Interviewer: How does a minibinder cover exposed hydrophobic side chains while also satisfying the acidic groups around them? That is the problem at this site on a DUF7674 domain-containing protein from Actinomycetes.

The target is: MITAATFVDDLLSALPEGNEVVREHLDDQRGELLLHLLMADLLRFGVTAFESARTDEALRTLLFVDRCLAEGDEYVTNAVKVSFVEGYGSGPNEPVSFLTFWPAALRAELGR

The starting binder, our first baseline, is: MLSRAQAERLVARFWRRFSAPRAGESGEEARERRRRVRRRLYGIIIFNADLSEEEKVELLEAIIAQ

Designer: Each candidate makes substitutions in the binder and is compared with the baseline, the best design so far. All structures and binding outcomes here are computed, not measured.

Interviewer: Take glutamate in place of Gln6, tyrosine in place of Arg22, leucine in place of Phe47 and aspartate in place of Asn48. Does association weaken or strengthen?

Designer: It is predicted to weaken. No reliable pose emerges, so blame is hard to assign. Glu6 may repel target Glu32, which Gln6 hydrogen-bonds.

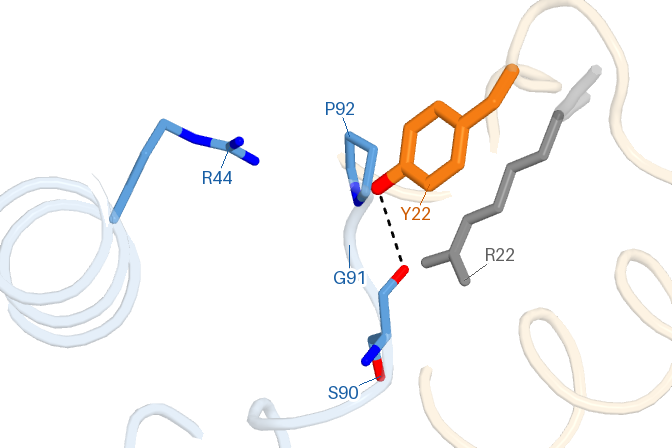
Tyrosine in place of Arg22 near target Ser90 and Pro92, with the old side chain gray, the new orange and target residues blue. The close-ups each come from a single predicted structure, whose polar contacts are dashed; the text goes by what most predictions agree on, which may be fewer bonds.

Interviewer: Would skipping lysine in place of Arg9 with leucine in place of Arg13 mean missing a better binder?

Designer: No, predicted binding is about the same. On the first helix, Lys9 keeps the salt bridge to target Glu32 and takes over Arg13's hydrogen bond to target Gln29. Leu13 preserves the packing against target Leu37.

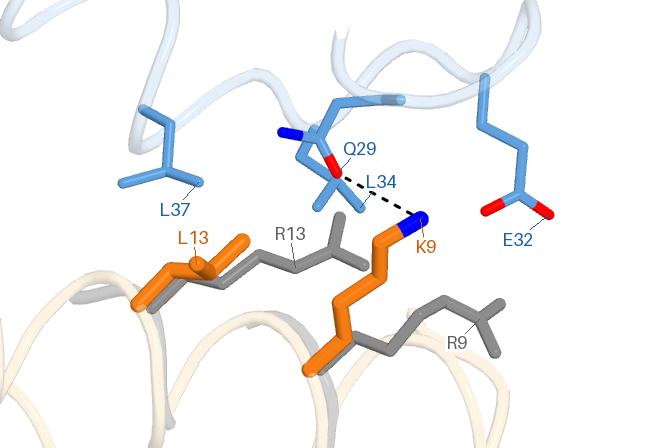
Lysine in place of Arg9 and leucine in place of Arg13, near target Gln29, Glu32 and Leu37.

Interviewer: Tell me plainly whether asparagine in place of Arg17 with alanine in place of Arg22 helps or harms.

Designer: It harms predicted binding, and the pose is uncertain. The shorter side chains probably forfeit Arg17's salt bridge to target Asp41 and Arg22's hydrogen bond to the target backbone at Ser90.

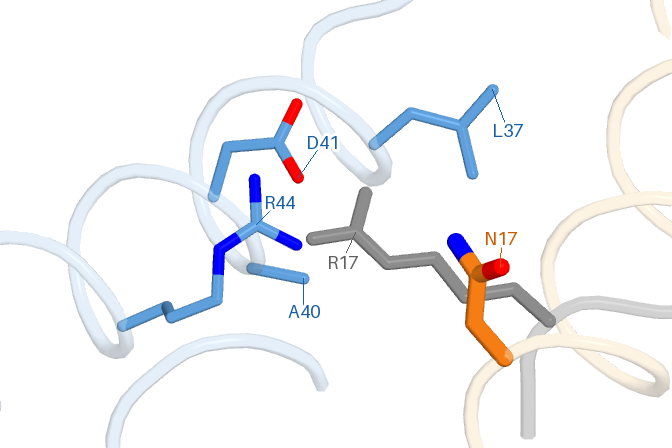
Asparagine in place of Arg17, near target Asp41 and Arg44.

Interviewer: Characterise the effect of methionine in place of Arg40 with lysine in place of Gly43.

Designer: Favourable: predicted binding improves, and this becomes the baseline. On the second helix, Met40 loses arginine's hydrogen bond to the backbone of target Val82 but still lies against target Val82 and Glu86. Where glycine had no steady contact, Lys43 touches both and forms a salt bridge with that glutamate. Either substitution could be responsible.

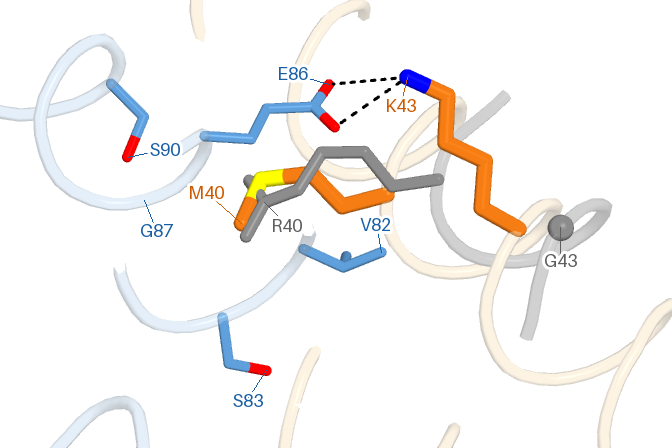
Methionine in place of Arg40 and lysine in place of Gly43, near target Val82 and Glu86.

Interviewer: Does leucine in place of Arg36 with histidine in place of Met40 weaken or strengthen association?

Designer: It weakens sharply in the prediction, leaving no dependable pose. Leucine cannot reproduce Arg36's hydrogen bonds to the target backbone at Glu86 and Gly89, and histidine may fit target Val82 less well than flexible methionine.

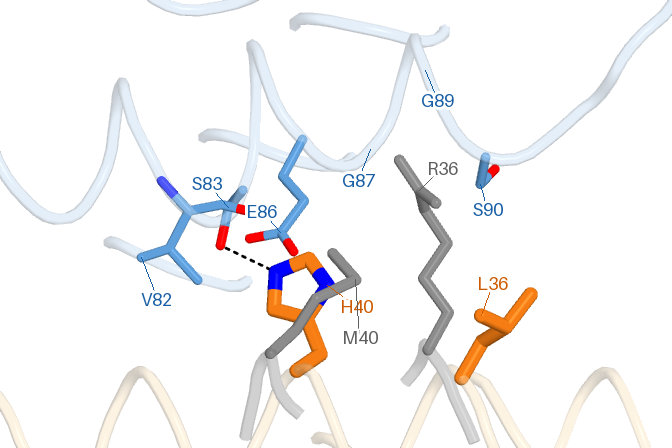
Leucine in place of Arg36 and histidine in place of Met40, near target Val82, Glu86 and Gly89.

Interviewer: If I pass over lysine in place of Arg36, do I miss a better binder?

Designer: No, it is expected to bind similarly, so the baseline stands. Lysine keeps the hydrogen bond to target Glu86 while losing contact with target Gly89 and Ser90, which suggests those two contacts are dispensable.

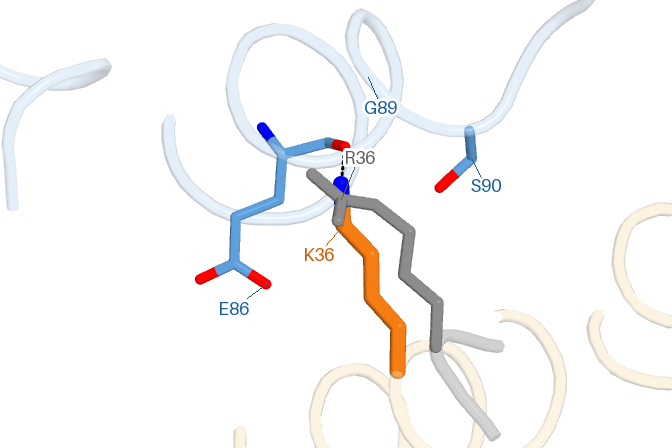
Lysine in place of Arg36, near target Glu86, Gly89 and Ser90.

Interviewer: Does methionine in place of Arg9 with asparagine in place of Phe14 help or harm?

Designer: It greatly harms predicted binding, and the binder cannot be placed reliably. Removing both the charge that pairs with target Glu32 and the ring that covers target Leu37 plausibly unseats the first helix.

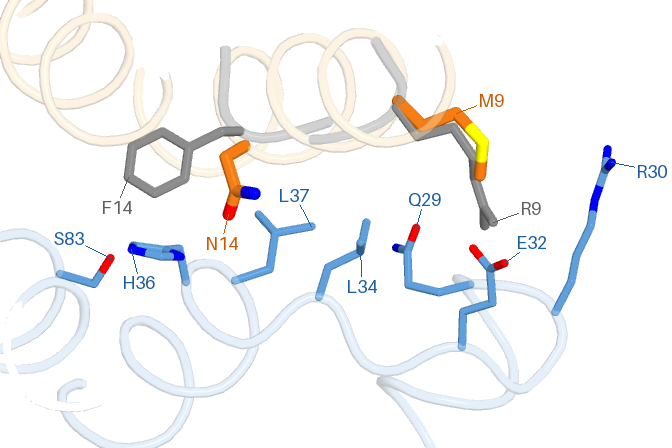
Methionine in place of Arg9 and asparagine in place of Phe14, laid onto the baseline pose near target Glu32 and Leu37.

Interviewer: How would you characterise glutamate in place of Arg16 with histidine in place of Arg22?

Designer: Favourable: computed binding improves, and both carry forward. In the loop, His22 rests against target Gly91 and Pro92, whereas arginine meets only the proline. Position 16 has no steady contact either way, so the contacts cannot explain any contribution from it.

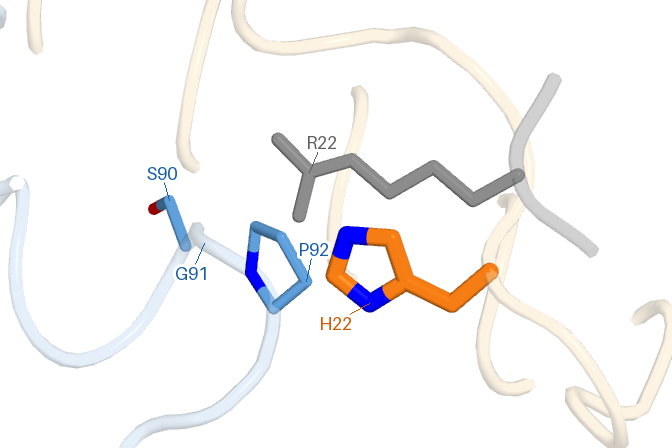
Histidine in place of Arg22, near target Gly91 and Pro92.

Interviewer: Does tryptophan in place of Met1 weaken or strengthen association?

Designer: It weakens the modelled association. Methionine grazes target Tyr75, while tryptophan packs against target Glu74 and Tyr75. However, binder Asn48 loses its contact with that tyrosine and its hydrogen bond to target Asn78, so the bulky ring may displace more than it adds.

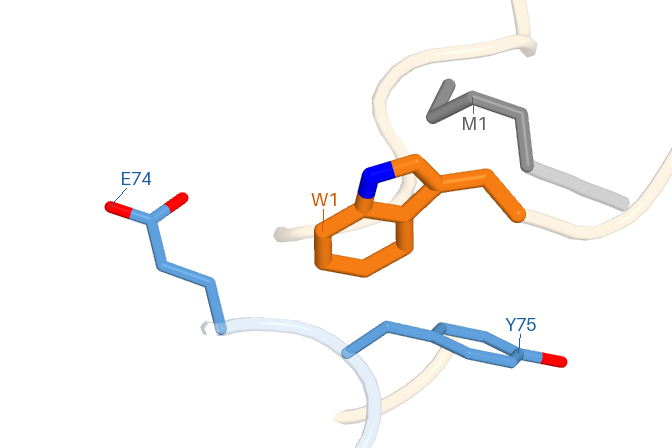
Tryptophan in place of Met1, near target Glu74 and Tyr75.

Interviewer: Would dropping tyrosine in place of Phe14 with phenylalanine in place of Lys43 cost me a better binder?

Designer: No, predicted binding declines. Tyr14 trades packing against target Leu37 for a hydrogen bond to the backbone of target Val82. Phe43 only brushes target Asn78, giving up lysine's packing and salt bridge. The new bond apparently cannot repay those losses.

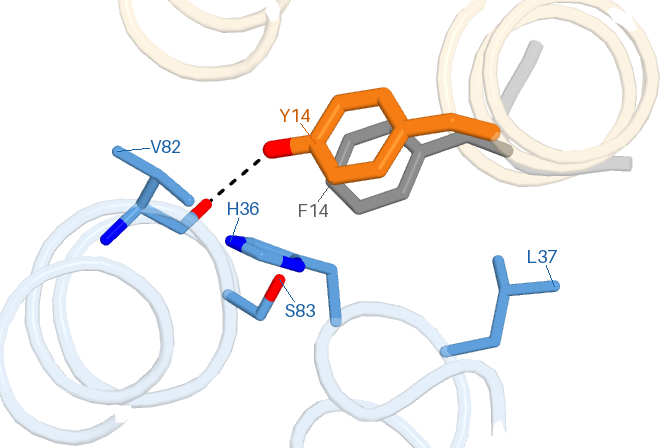
Tyrosine in place of Phe14, near target Leu37 and Val82.

Interviewer: Plainly, does glutamate in place of Met40 with glycine in place of Lys43 help or harm?

Designer: It harms predicted binding severely, with no trustworthy pose. Adding a negative charge beside target Glu86 while removing its lysine partner probably turns attraction into repulsion. Glycine may also loosen the helix.

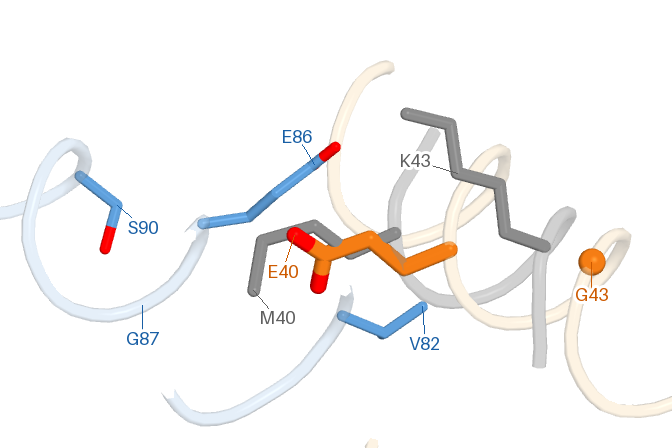
Glutamate in place of Met40 and glycine in place of Lys43, near target Val82 and Glu86.

Interviewer: Characterise glutamine in place of Arg13.

Designer: Favourable: predicted binding improves, giving a new baseline. Gln13 keeps the packing against target Leu37 and adds a hydrogen bond to target Gln29. This lone substitution suggests that a neutral amide suits the boundary between hydrophobic and polar surface.

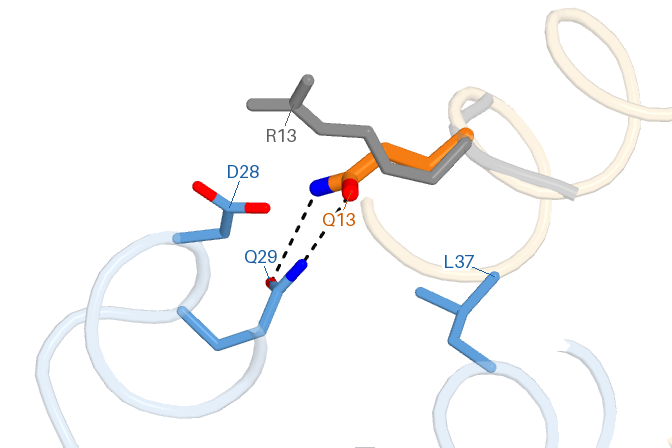
Glutamine in place of Arg13, near target Gln29 and Leu37.

Interviewer: Does lysine in place of Arg36 with proline in place of Phe47 weaken or strengthen association?

Designer: It is predicted to strengthen, and both are kept. The contacts don't explain why: Lys36 loses a hydrogen bond to the backbone of target Gly89, and Pro47, like phenylalanine, only skims target Asn78. Since lysine alone is neutral on an earlier baseline, proline may be helping by stiffening the loop.

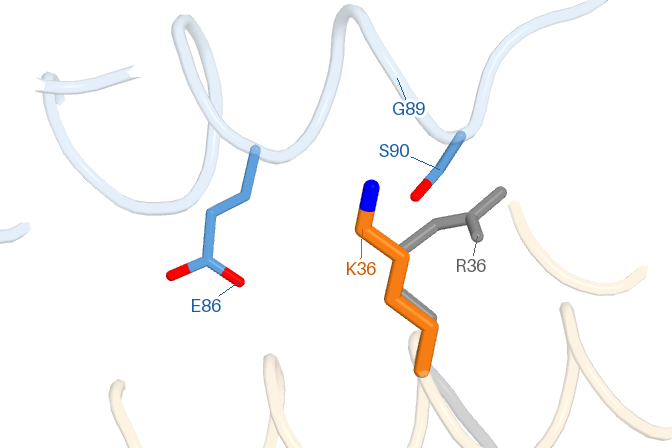
Lysine in place of Arg36, near target Glu86, Gly89 and Ser90.

Interviewer: Consider phenylalanine in place of Tyr42, aspartate in place of Asn48, proline in place of Ala49 and arginine in place of Gln66. Would omitting this candidate mean missing a better binder?

Designer: Yes, it is predicted to bind better and becomes the baseline. Pro49 gains packing against target Tyr75, while Asp48 hardly reaches that ring and loses the hydrogen bond to target Asn78. Positions 42 and 66 make no steady contact. Proline is a plausible contributor, but nothing isolates it.

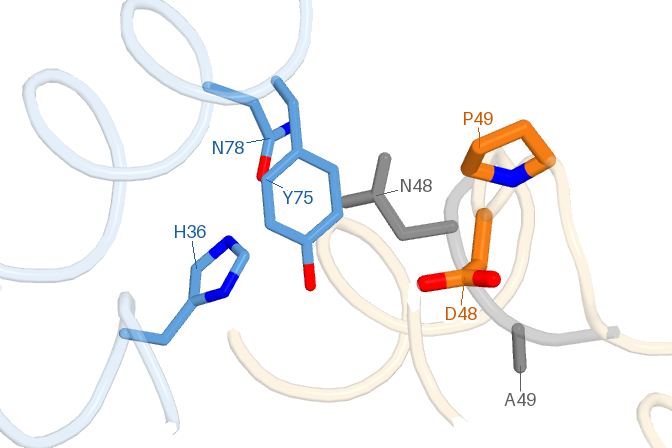
Aspartate in place of Asn48 and proline in place of Ala49, near target Tyr75 and Asn78.

Interviewer: Tell me whether leucine in place of Phe14 with leucine in place of Pro49 helps or harms.

Designer: It greatly harms computed binding. Leu14 still meets target Leu37 and adds target His36, but Leu49 scarcely reaches target Tyr75, and binder Lys43 loses contact with target Asn78 and Val82. The binder may sit differently without the two rings.

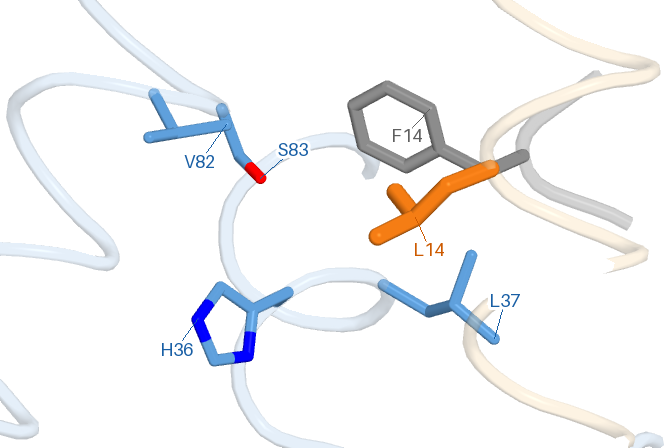
Leucine in place of Phe14, near target His36 and Leu37.

Interviewer: Characterise methionine in place of Leu2, arginine in place of Gln6, glutamate in place of Met40 and lysine in place of Pro47.

Designer: Unfavourable: predicted binding suffers badly. Arg6 and Lys47 gain salt bridges to target Glu32 and Glu74 respectively, while Met2 loses leucine's faint contacts. Glu40 retains the packing but sits close to target Glu86. Repulsion there would fit both candidates carrying Glu40, though neither isolates it.

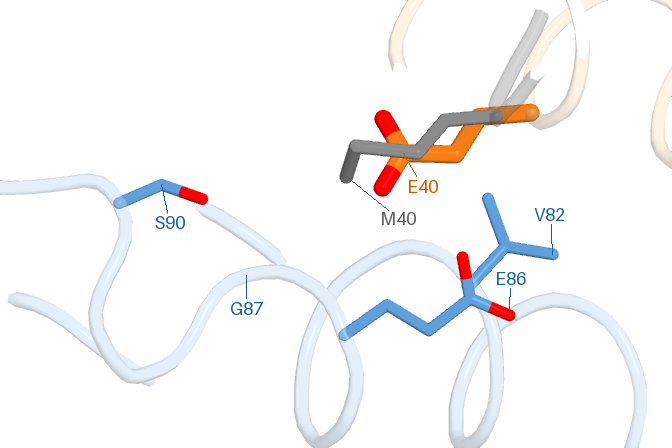
Glutamate in place of Met40, near target Val82 and Glu86.

Interviewer: Which design is best overall?

Designer: The candidate that introduces Phe42, Asp48, Pro49 and Arg66, inheriting Gln13, Glu16, His22, Lys36, Met40, Lys43 and Pro47. Its interface is confidently modelled, and it is predicted to bind far better than the start.

Its sequence is: MLSRAQAERLVAQFWERFSAPHAGESGEEARERRRKVRRMLFKIIIPDPDLSEEEKVELLEAIIAR

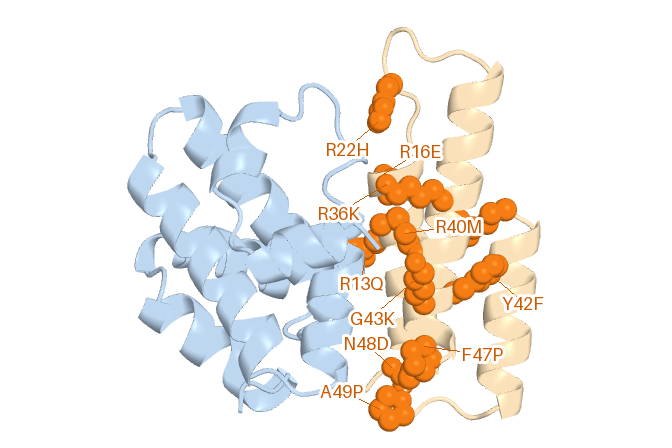
The final complex, with the target pale blue, the binder pale orange and side chains that differ from the start as orange spheres.

Interviewer: So what does this target want from a binder?

Designer: The predictions favour a hydrophobic centre: binder Leu10 and Phe14 on target Leu37, Phe18 on target Ala40, and Met40 and Ile44 on target Val82. Around it, they favour positive side chains at binder positions 9, 17 and 43, facing target Glu32, Asp41 and Glu86 respectively, and glutamine at 13 for target Gln29. In the loops, histidine at 22 and prolines at 47 and 49 accompany gains.

They disfavour tryptophan at position 1 and, on the evidence of combined substitutions, an acid at 40 or the replacement of Phe14 or Lys43.